# Side-chain swaps in a nanobody designed against DhaM

The target was DhaM, the phosphotransferase subunit of the PTS-dependent dihydroxyacetone kinase of Lactococcus lactis subsp. lactis: MTYGIVIVSHSPEIASGLKKLIREVAKNISLTAIGGLENGEIGTSFDRVMNAIEENEADNLLTFFDLGSARMNLDLVSEMTDKELTIFNVPLIEGAYTASALLEAGATFEAIKEQLEKMLIEK

The starting binder was a 121-residue nanobody: ELQLVESGGGLVQAGGSLTVSCAASGSLSDYKFSGWSRQAPGKERELVAEISRRGNIYYADTVKGRFTISRDNAKNTLYLQMNSLKPEDTAMYYCAAASIRTVGLEEYYYWGQGTQVTVSG

Co-folded model of the target and the binder:
């Protein structure tokens, strides 16, 4: 099984900045990040989220989001893609960074899940 | 609305084996994930085994090598074969299914009522 990371934010700047931060510790993982609407405004787009998921080369995607409407698009895409998505209710930065660092280090999905369960939040 | 009904629980001696079954009222192939969780008295529910629609399988470390999950899509039935049972495996075993896997909230899962497994001695 192949694992990858997907980041969904309402902000193009948050998505791109977080991707750059993660690449400092996780150069080899499959990672896609998307933020904002097609015109660059704040928001989330179903089509952009779908593209980020389909462009990720991995079959099993750990997904991270900033705000609730991004989760709604992840829910919709999860029903439409053949990929296996897991949605983590964790802080975007801490969660995606920790998961990515562990994945780069060869941790199992179970080990990553266990670590992320320590930082669950209500979103 | 998916209904899940577990059966096959009971009393078994340590070292013994037991298979629990979960009958679904609809097609399990419509759901991307299905599996078994268990809850012992005074403890939180824990995931035991999960199988994806694509056939990918997860086991908790505490049961790996002893338990086997399987699915019969034609019968809409999920199974958990439990071997080398220990008193620590005593729990209510719940069947679950979901189209969206989440970590942290169970609201995306349909749950059965559970079947009791008691391992003595």
């Amino acid at each position: 099984m192949t694992y990858g990371i997907v980041i969904v934010s309402h902000s193009p700047e948050i998505a791109s900045g977080l991707k750059k931060l993660i690449r400092e510790v996780a150069k080899n993982i499959s990672l896609t990040a998307i933020g904002g609407l097609e015109n660059g405004e704040i928001g989330t787009s179903f089509d952009r989220v779908m593209n980020a998921i389909e462009e990720n080369e991995a079959d099993n995607l750990l997904t991270f989001f900033d705000l609730g409407s991004a989760r709604m698009n992840l829910d919709l895409v999860s029903e439409m893609t053949d990929k296996e998505l897991t949605i983590f209710n964790v802080p975007l930065i801490e969660g995606a960074y920790t998961a990515s660092a562990l994945l780069e280090a060869g941790a199992t999905f179970e080990a990553i899940k266990e670590q992320l369960e320590k930082m669950l939040i209500e979103k | 609305e998916l209904q899940l009904v577990e059966s096959g629980g009971g009393l078994v001696q340590a070292g013994g084996s037991l298979t629990v079954s979960c009958a679904a009222s609809g097609s399990l192939s419509d759901y991307k994930f299905s599996g078994w969780s268990r809850q012992a008295p005074g403890k939180e529910r824990e995931l035991v085994a999960e199988i994806s629609r694509r056939g990918n399988i997860y086991y908790a470390d505490t049961v790996k090598g002893r338990f086997t999950i399987s699915r019969d899509n034609a019968k809409n039935t999920l199974y958990l074969q439990m071997n080398s049972l220990k008193p620590e495996d005593t729990a209510m075993y719940y069947c679950a299914a979901a189209s969206i896997r989440t970590v942290g909230l169970e609201e995306y899962y349909y749950w059965g009522q559970g079947t009791q497994v008691t391992v003595s001695g």

The site centred on a target strand running from Glu84 to Phe88 and a helix bearing Arg71, Asp75, Ser78 and Glu79. The binder's CDR3 loop paired with the strand's backbone through its Arg101 and Val103 and also met the helix, while CDR1 and CDR2 gathered around target Glu84.

All structures and binding changes described here were computed, not observed. Numbering is sequential along each chain and follows no antibody scheme. Each variant was made by swapping residues in the baseline, the best binder so far, and was compared with it.

## 1. N56V + S99H + I100H + T102L

After N56V + S99H + I100H + T102L, the predicted interface was much less stable. Binder Asn56 had hydrogen-bonded to target Glu84, which a valine side chain cannot do, and binder Ile100 had rested against target Asp75, Ser78 and Ile87. The variant could not be placed reliably, leaving the cause unresolved.

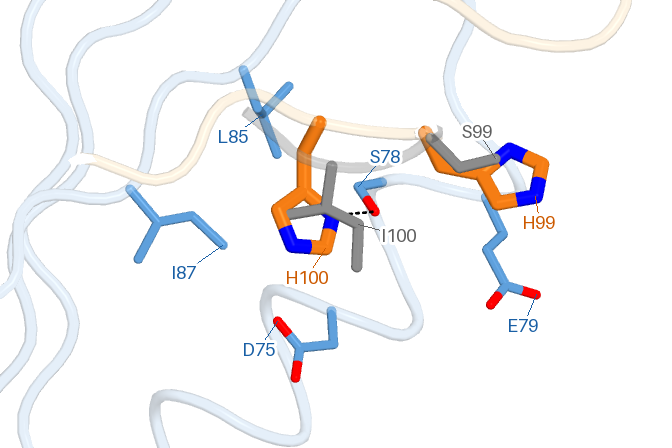
I100H and S99H, with old side chains in gray, new ones in orange, and target Asp75, Ser78, Glu79, Leu85 and Ile87 in blue. In every panel, a dashed line is a polar contact in that particular model; a bond that most other predictions lack is treated as absent in the text.

## 2. K32N + I100Y + G104E + E107F

Given K32N + I100Y + G104E + E107F, the binder was expected to bind far worse. No dependable pose emerged. The swaps removed the lysine that had hydrogen-bonded to the backbone of target Ser78 and Thr81, and the glutamate that had paired with target Arg71. Tyrosine may also have been too bulky for binder position 100.

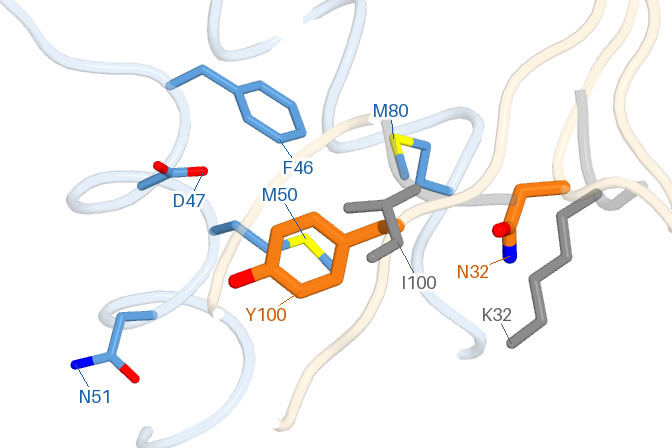
I100Y and K32N, with the old binder overlaid on the new pose near target Phe46, Asp47, Met50, Asn51 and Met80.

## 3. S34M + S52T + T102I + Y108N

In silico, S34M + S52T + T102I + Y108N lowered affinity sharply. Binder Ser52 had hydrogen-bonded to target Glu84, and binder Tyr108 to target Arg71 and Asp75; the other two positions had made little or no contact. The new pose was too uncertain to implicate any one swap.

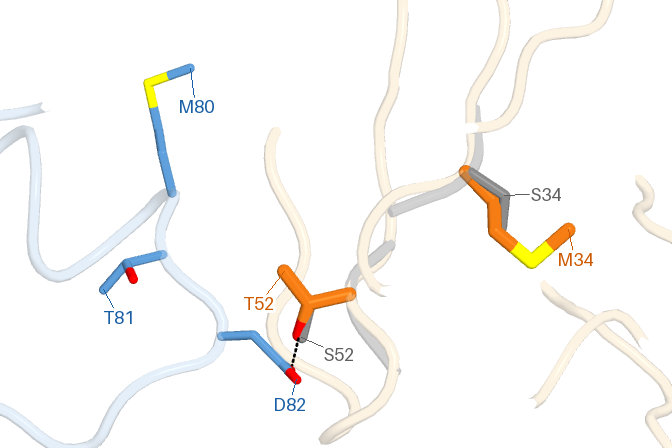
S52T and S34M, with the old binder overlaid on the new pose near target Met80, Thr81 and Asp82.

## 4. S52Y + N56M + Y58H + G104I

The S52Y + N56M + Y58H + G104I variant was predicted to be far less able to bind. Larger side chains replaced the CDR2 serine and asparagine that had hydrogen-bonded to target Glu84, and histidine replaced the tyrosine lying against target Glu110. Crowding was a possible cause, but no trustworthy pose was available to show it.

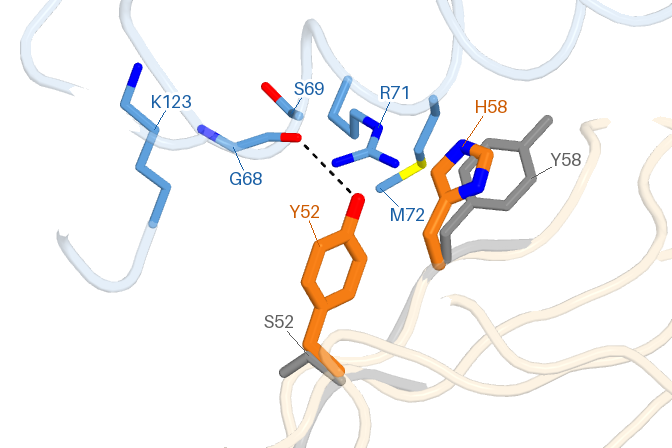
S52Y and Y58H, with the old binder overlaid on the new pose near target Gly68, Ser69, Arg71, Met72 and Lys123.

## 5. S52T + S99R + I100V + E106D

With S52T + S99R + I100V + E106D, predicted binding improved, and the variant became the baseline. In CDR3, the smaller Val100 still met target Ser78 and Ile87 but no longer Asp75, Arg99 brought a positive charge to the edge of target Glu79, and Asp106 stayed clear of the target. Binder Thr52 kept the hydrogen bond to target Glu84 and added packing.

Elsewhere, binder Lys32 and Tyr58 gained hydrogen bonds to the target's Lys83 backbone and Tyr3, respectively, although binder Glu107 lost its salt bridge. No swap could be credited alone.

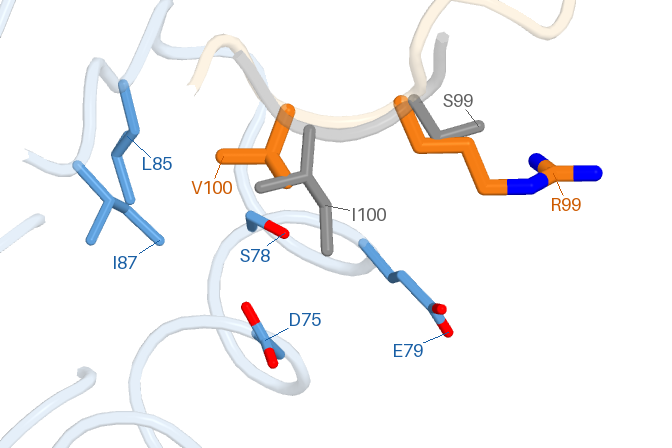
I100V and S99R beside target Asp75, Ser78, Glu79, Leu85 and Ile87.

## 6. S34L + T102V

After S34L + T102V, the modelled interface was plausibly less stable. Binder position 34 made no lasting target contact before or after, and Val102, like the threonine it replaced, only grazed the target. Binder Leu105 and Tyr108 lost packing against target Asn89 and Arg71, respectively, suggesting a looser CDR3.

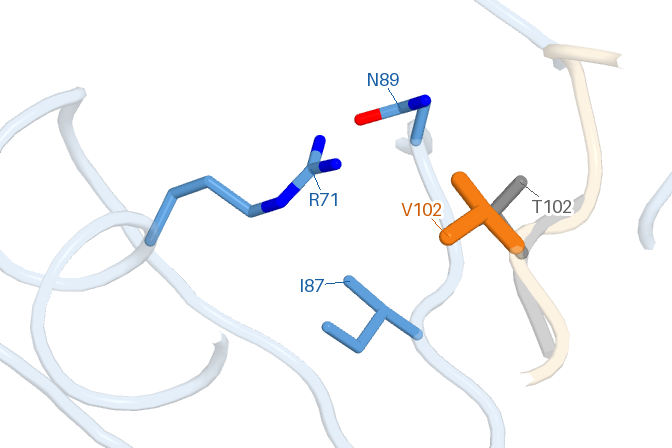
T102V beside target Arg71, Ile87 and Asn89.

## 7. D30S + S34L + T102V + Y108G

Given D30S + S34L + T102V + Y108G, the binder was expected to bind about as well, and the baseline stood. Glycine gave up the tyrosine's hydrogen bonds to target Arg71 and Asp75. Possibly in compensation, binder Val102 settled against that arginine and binder Arg53 formed a salt bridge with target Asp82. Neither swapped CDR1 position held a target contact.

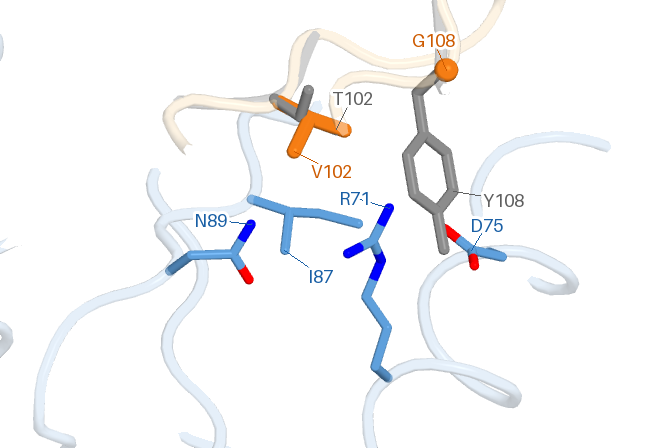
T102V and Y108G beside target Arg71, Asp75, Ile87 and Asn89.

## 8. S29A + N56D + T102V + L105S

In silico, S29A + N56D + T102V + L105S left affinity essentially unaltered and was not retained. Binder Asp56 still met target Met1 but placed a negative charge near target Glu84. Binder Val102 leaned on target Ile87, while the short Ser105 kept only a trace of leucine's contact with target Asn89. Gains and losses may have cancelled.

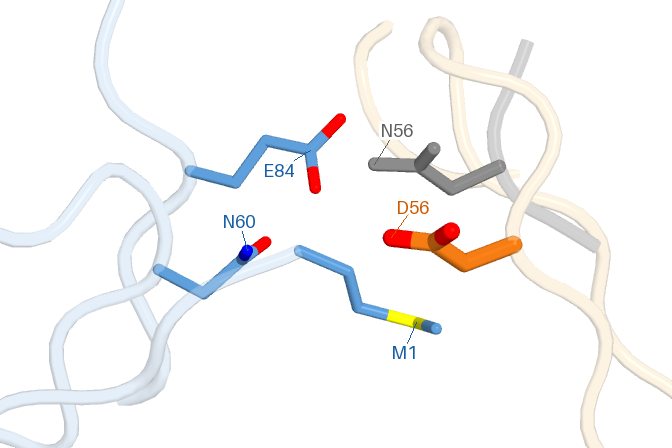
N56D beside target Met1, Asn60 and Glu84.

## 9. S34L + T102V + L105S + Y108G

The S34L + T102V + L105S + Y108G variant was predicted to be better able to bind and became the baseline. None of the new residues made firm target contact, and the tyrosine's hydrogen bonds were lost, yet binder Glu107 regained its salt bridge with target Arg71.

This variant differed from variant 6 only by L105S + Y108G, so that pair turned a loss into a gain. Trimming both side chains may have let CDR3 settle more favorably around the target arginine.

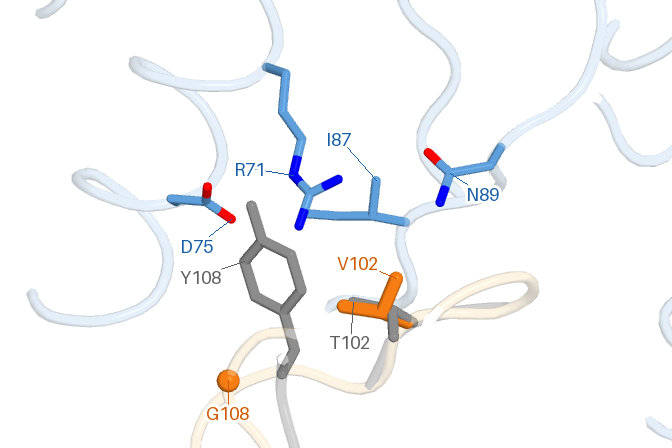
T102V and Y108G beside target Arg71, Asp75, Ile87 and Asn89.

## 10. T52S + V102T

With T52S + V102T, computed binding improved, and both reversions entered the baseline. Threonine resembles valine in shape but carries a hydroxyl, and binder Thr102 now hydrogen-bonded to target Arg71. It had not done so in earlier baselines, suggesting that its value depended on the surrounding loop. Binder Ser52 kept the hydrogen bond to target Glu84, and binder Arg99 closed onto target Glu79. The two swaps' contributions were not separated.

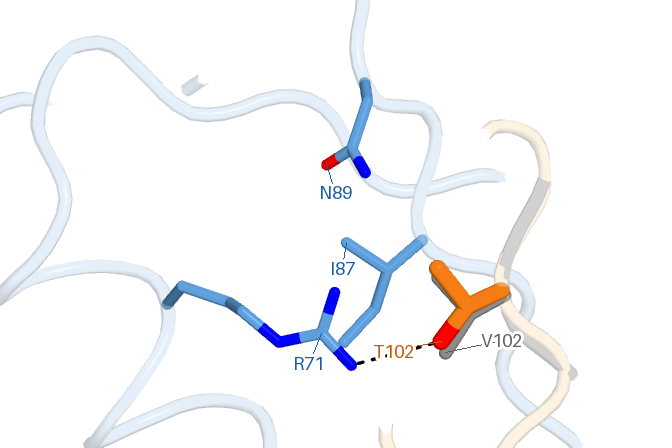
V102T beside target Arg71, Ile87 and Asn89.

## 11. S52T + R99N + T102V + E107D

After S52T + R99N + T102V + E107D, the modelled interface was plausibly less stable. Binder Thr52 and Asn99 hydrogen-bonded to target Glu84 and Glu79, respectively. However, binder Val102 offered target Arg71 only packing, and binder Asp107 failed to keep the salt bridge. Losing these polar partners for the arginine may have explained the decline.

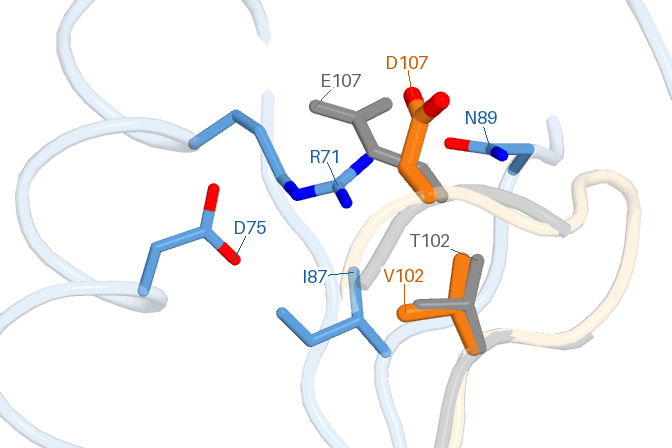
T102V and E107D beside target Arg71, Asp75, Ile87 and Asn89.

## 12. N56L + E107D

Given N56L + E107D, the binder was expected to bind much as before, so the baseline stayed. Binder Leu56 left target Met1 and only brushed its surroundings. With binder Thr102 in place, the shorter Asp107 held the salt bridge to target Arg71 and added a backbone hydrogen bond, suggesting that either acid could serve here.

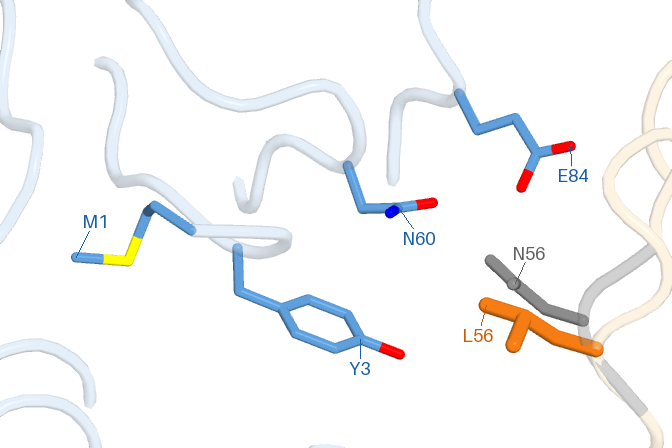
N56L beside target Met1, Tyr3, Asn60 and Glu84.

## 13. K32D + R54Q + T102Y + G104L

In silico, K32D + R54Q + T102Y + G104L greatly reduced affinity. Binder Lys32 had lain against target Asp82, Lys83 and Glu84, and binder Arg54 had formed a salt bridge with target Asp59. Reversing one charge and removing the other probably suited this acidic patch poorly, though the pose was unreliable and the bulkier CDR3 could also have contributed.

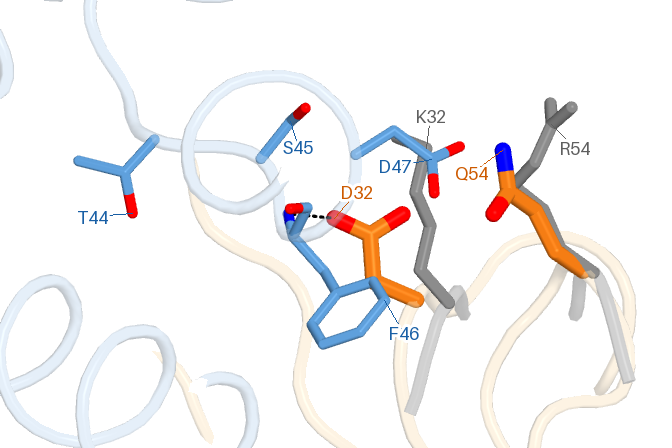
K32D and R54Q, with the old binder overlaid on the new pose near target Thr44, Ser45, Phe46 and Asp47.

## 14. S29A + S52T + S105L + E107D

The S29A + S52T + S105L + E107D variant was predicted to be much less able to bind. Binder Thr52 and Asp107 preserved the bonds to target Glu84 and Arg71, and binder Leu105 reached target Glu122. Binder Lys32 traded its packing along target Asp82 to Glu84 for a backbone hydrogen bond. These modest shifts did not explain so large a loss.

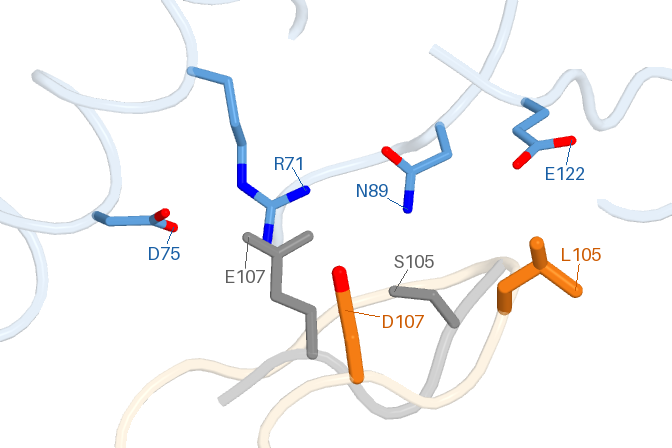
E107D and S105L beside target Arg71, Asp75, Asn89 and Glu122.

## 15. K32R + V100K

With K32R + V100K, predicted binding weakened markedly. Binder Arg32 still hydrogen-bonded to the target backbone but lost lysine's packing. Binder Lys100 gained a salt bridge with target Asp75, yet approached the like-charged target Arg71 and abandoned valine's seat on target Ser78, Leu85 and Ile87. The new ion pair apparently could not repay these costs.

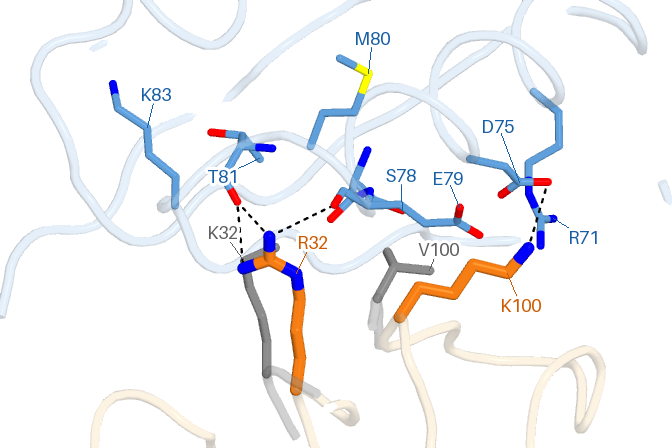
K32R and V100K beside target Arg71, Asp75, Ser78, Glu79 and Thr81.

## 16. R99N + T102I

After R99N + T102I, the predicted interface was far less stable. Binder Asn99 hydrogen-bonded to target Glu79 but lacked arginine's complementary charge, and the nonpolar Ile102 lost threonine's bond to target Arg71. The salt bridge between binder Arg54 and target Asp59 also disappeared. Either swap, or both, could have been responsible.

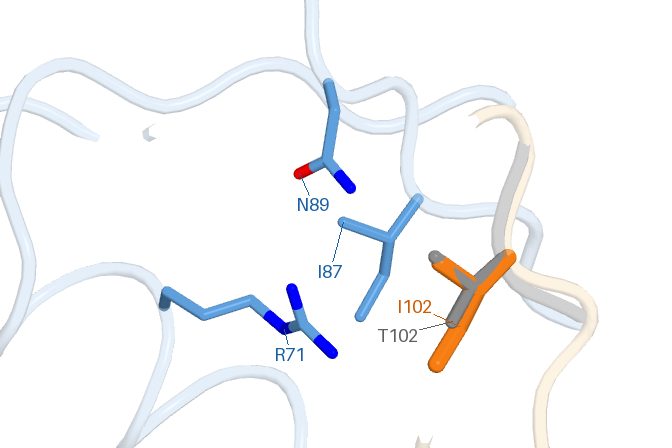
T102I beside target Arg71, Ile87 and Asn89.

## 17. K32R + R101S

Given K32R + R101S, the binder was expected to bind much worse. Binder Ser101 retained the backbone pairing with target Leu85 and Ile87, but lost arginine's hydrogen bond to target Thr86 and its reach to target Phe109. Binder Arg32 shifted a backbone hydrogen bond from target Ser78 to Asp82. Backbone pairing alone seemed unable to make up for the altered side chains.

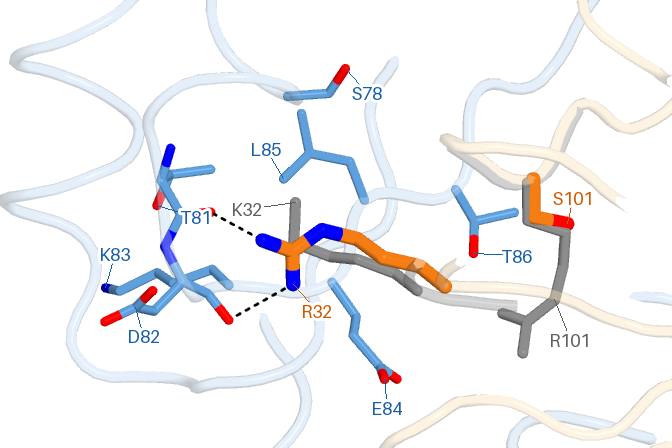
K32R and R101S beside target Ser78 and Thr81 through Thr86.

## 18. F33K + N56Y

In silico, F33K + N56Y lowered affinity steeply. The ring of binder Phe33 had covered target Glu84 and Leu85, and binder Asn56 had touched target Met1. A flexible, charged lysine may have replaced the ring poorly even beside a glutamate, but without a credible pose its effect could not be told from the tyrosine's.

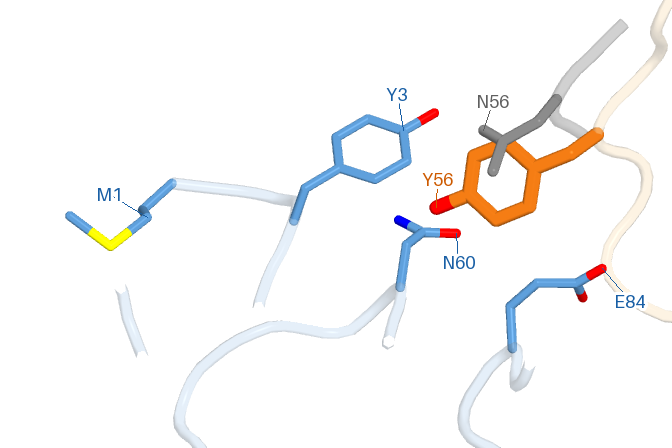
N56Y beside target Met1, Tyr3, Asn60 and Glu84.

## 19. F33Y + V100Q + T102S + S105L

The F33Y + V100Q + T102S + S105L variant was predicted to be far less able to bind. Binder Tyr33 hydrogen-bonded to the backbone of target Leu85, and binder Gln100 to the target's Glu79 and Asp75 backbone. However, valine's nonpolar packing was gone, binder Ser102 made no bond to target Arg71, and binder Leu105 only skimmed target Asn89. The added hydrogen bonds may have been worth little, since polar groups must shed water to form them.

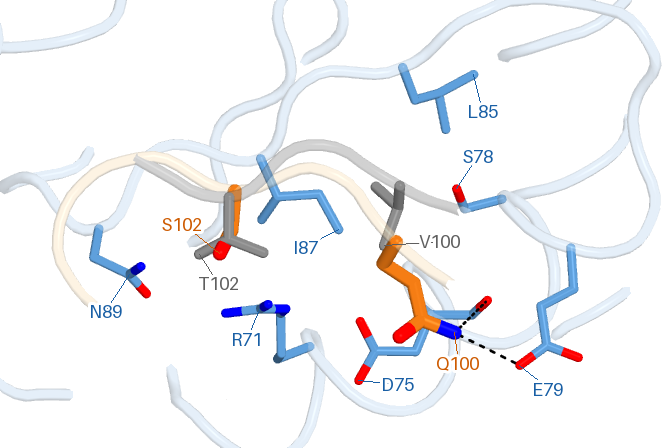
V100Q and T102S beside target Arg71, Asp75, Ser78, Glu79, Leu85, Ile87 and Asn89.

## The final design and what the target favors

Variant 10 was the best overall and was predicted to bind far better than the start. It carried S34L + S99R + I100V + L105S + E106D + Y108G, and its interface was modelled with confidence.

Final sequence: ELQLVESGGGLVQAGGSLTVSCAASGSLSDYKFLGWSRQAPGKERELVAEISRRGNIYYADTVKGRFTISRDNAKNTLYLQMNSLKPEDTAMYYCAAARVRTVGSDEGYYWGQGTQVTVSG

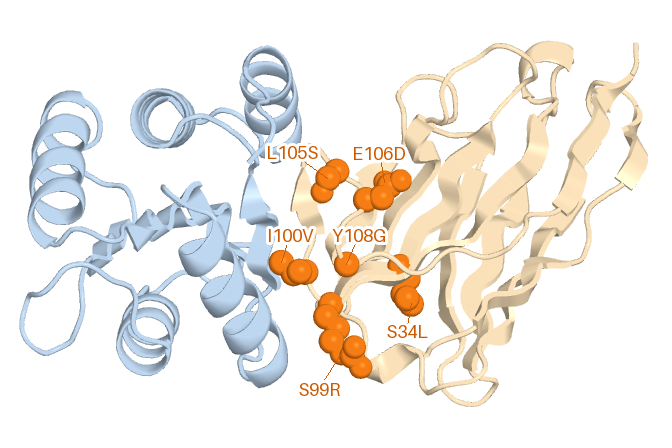
The final complex, with the target in pale blue, the binder in pale orange and side chains that differ from the start as orange spheres.

The predictions favored a CDR3 that paired with the target backbone at Leu85, Ile87 and Asn89 through binder Arg101 and Val103, whose side chains also reached target Phe109 and Phe88. Beside this pairing, they favored a compact nonpolar residue at binder position 100 and arginine at 99, facing target Glu79. Target Arg71 was best served by threonine at binder position 102 and an acid at 107, together with small residues at 105 and 108.

Around the target's acidic Asp59, Asp82 and Glu84, the favored binder kept positive Lys32, Arg53 and Arg54, aromatic Phe33 and a small hydroxyl side chain at 52. The predictions disfavored variants that replaced binder Lys32, Phe33, Arg54 or Arg101, put large or polar residues at 100, or added bulk at 102 or 104. Because swaps always came in groups, these preferences for single positions remain inferences.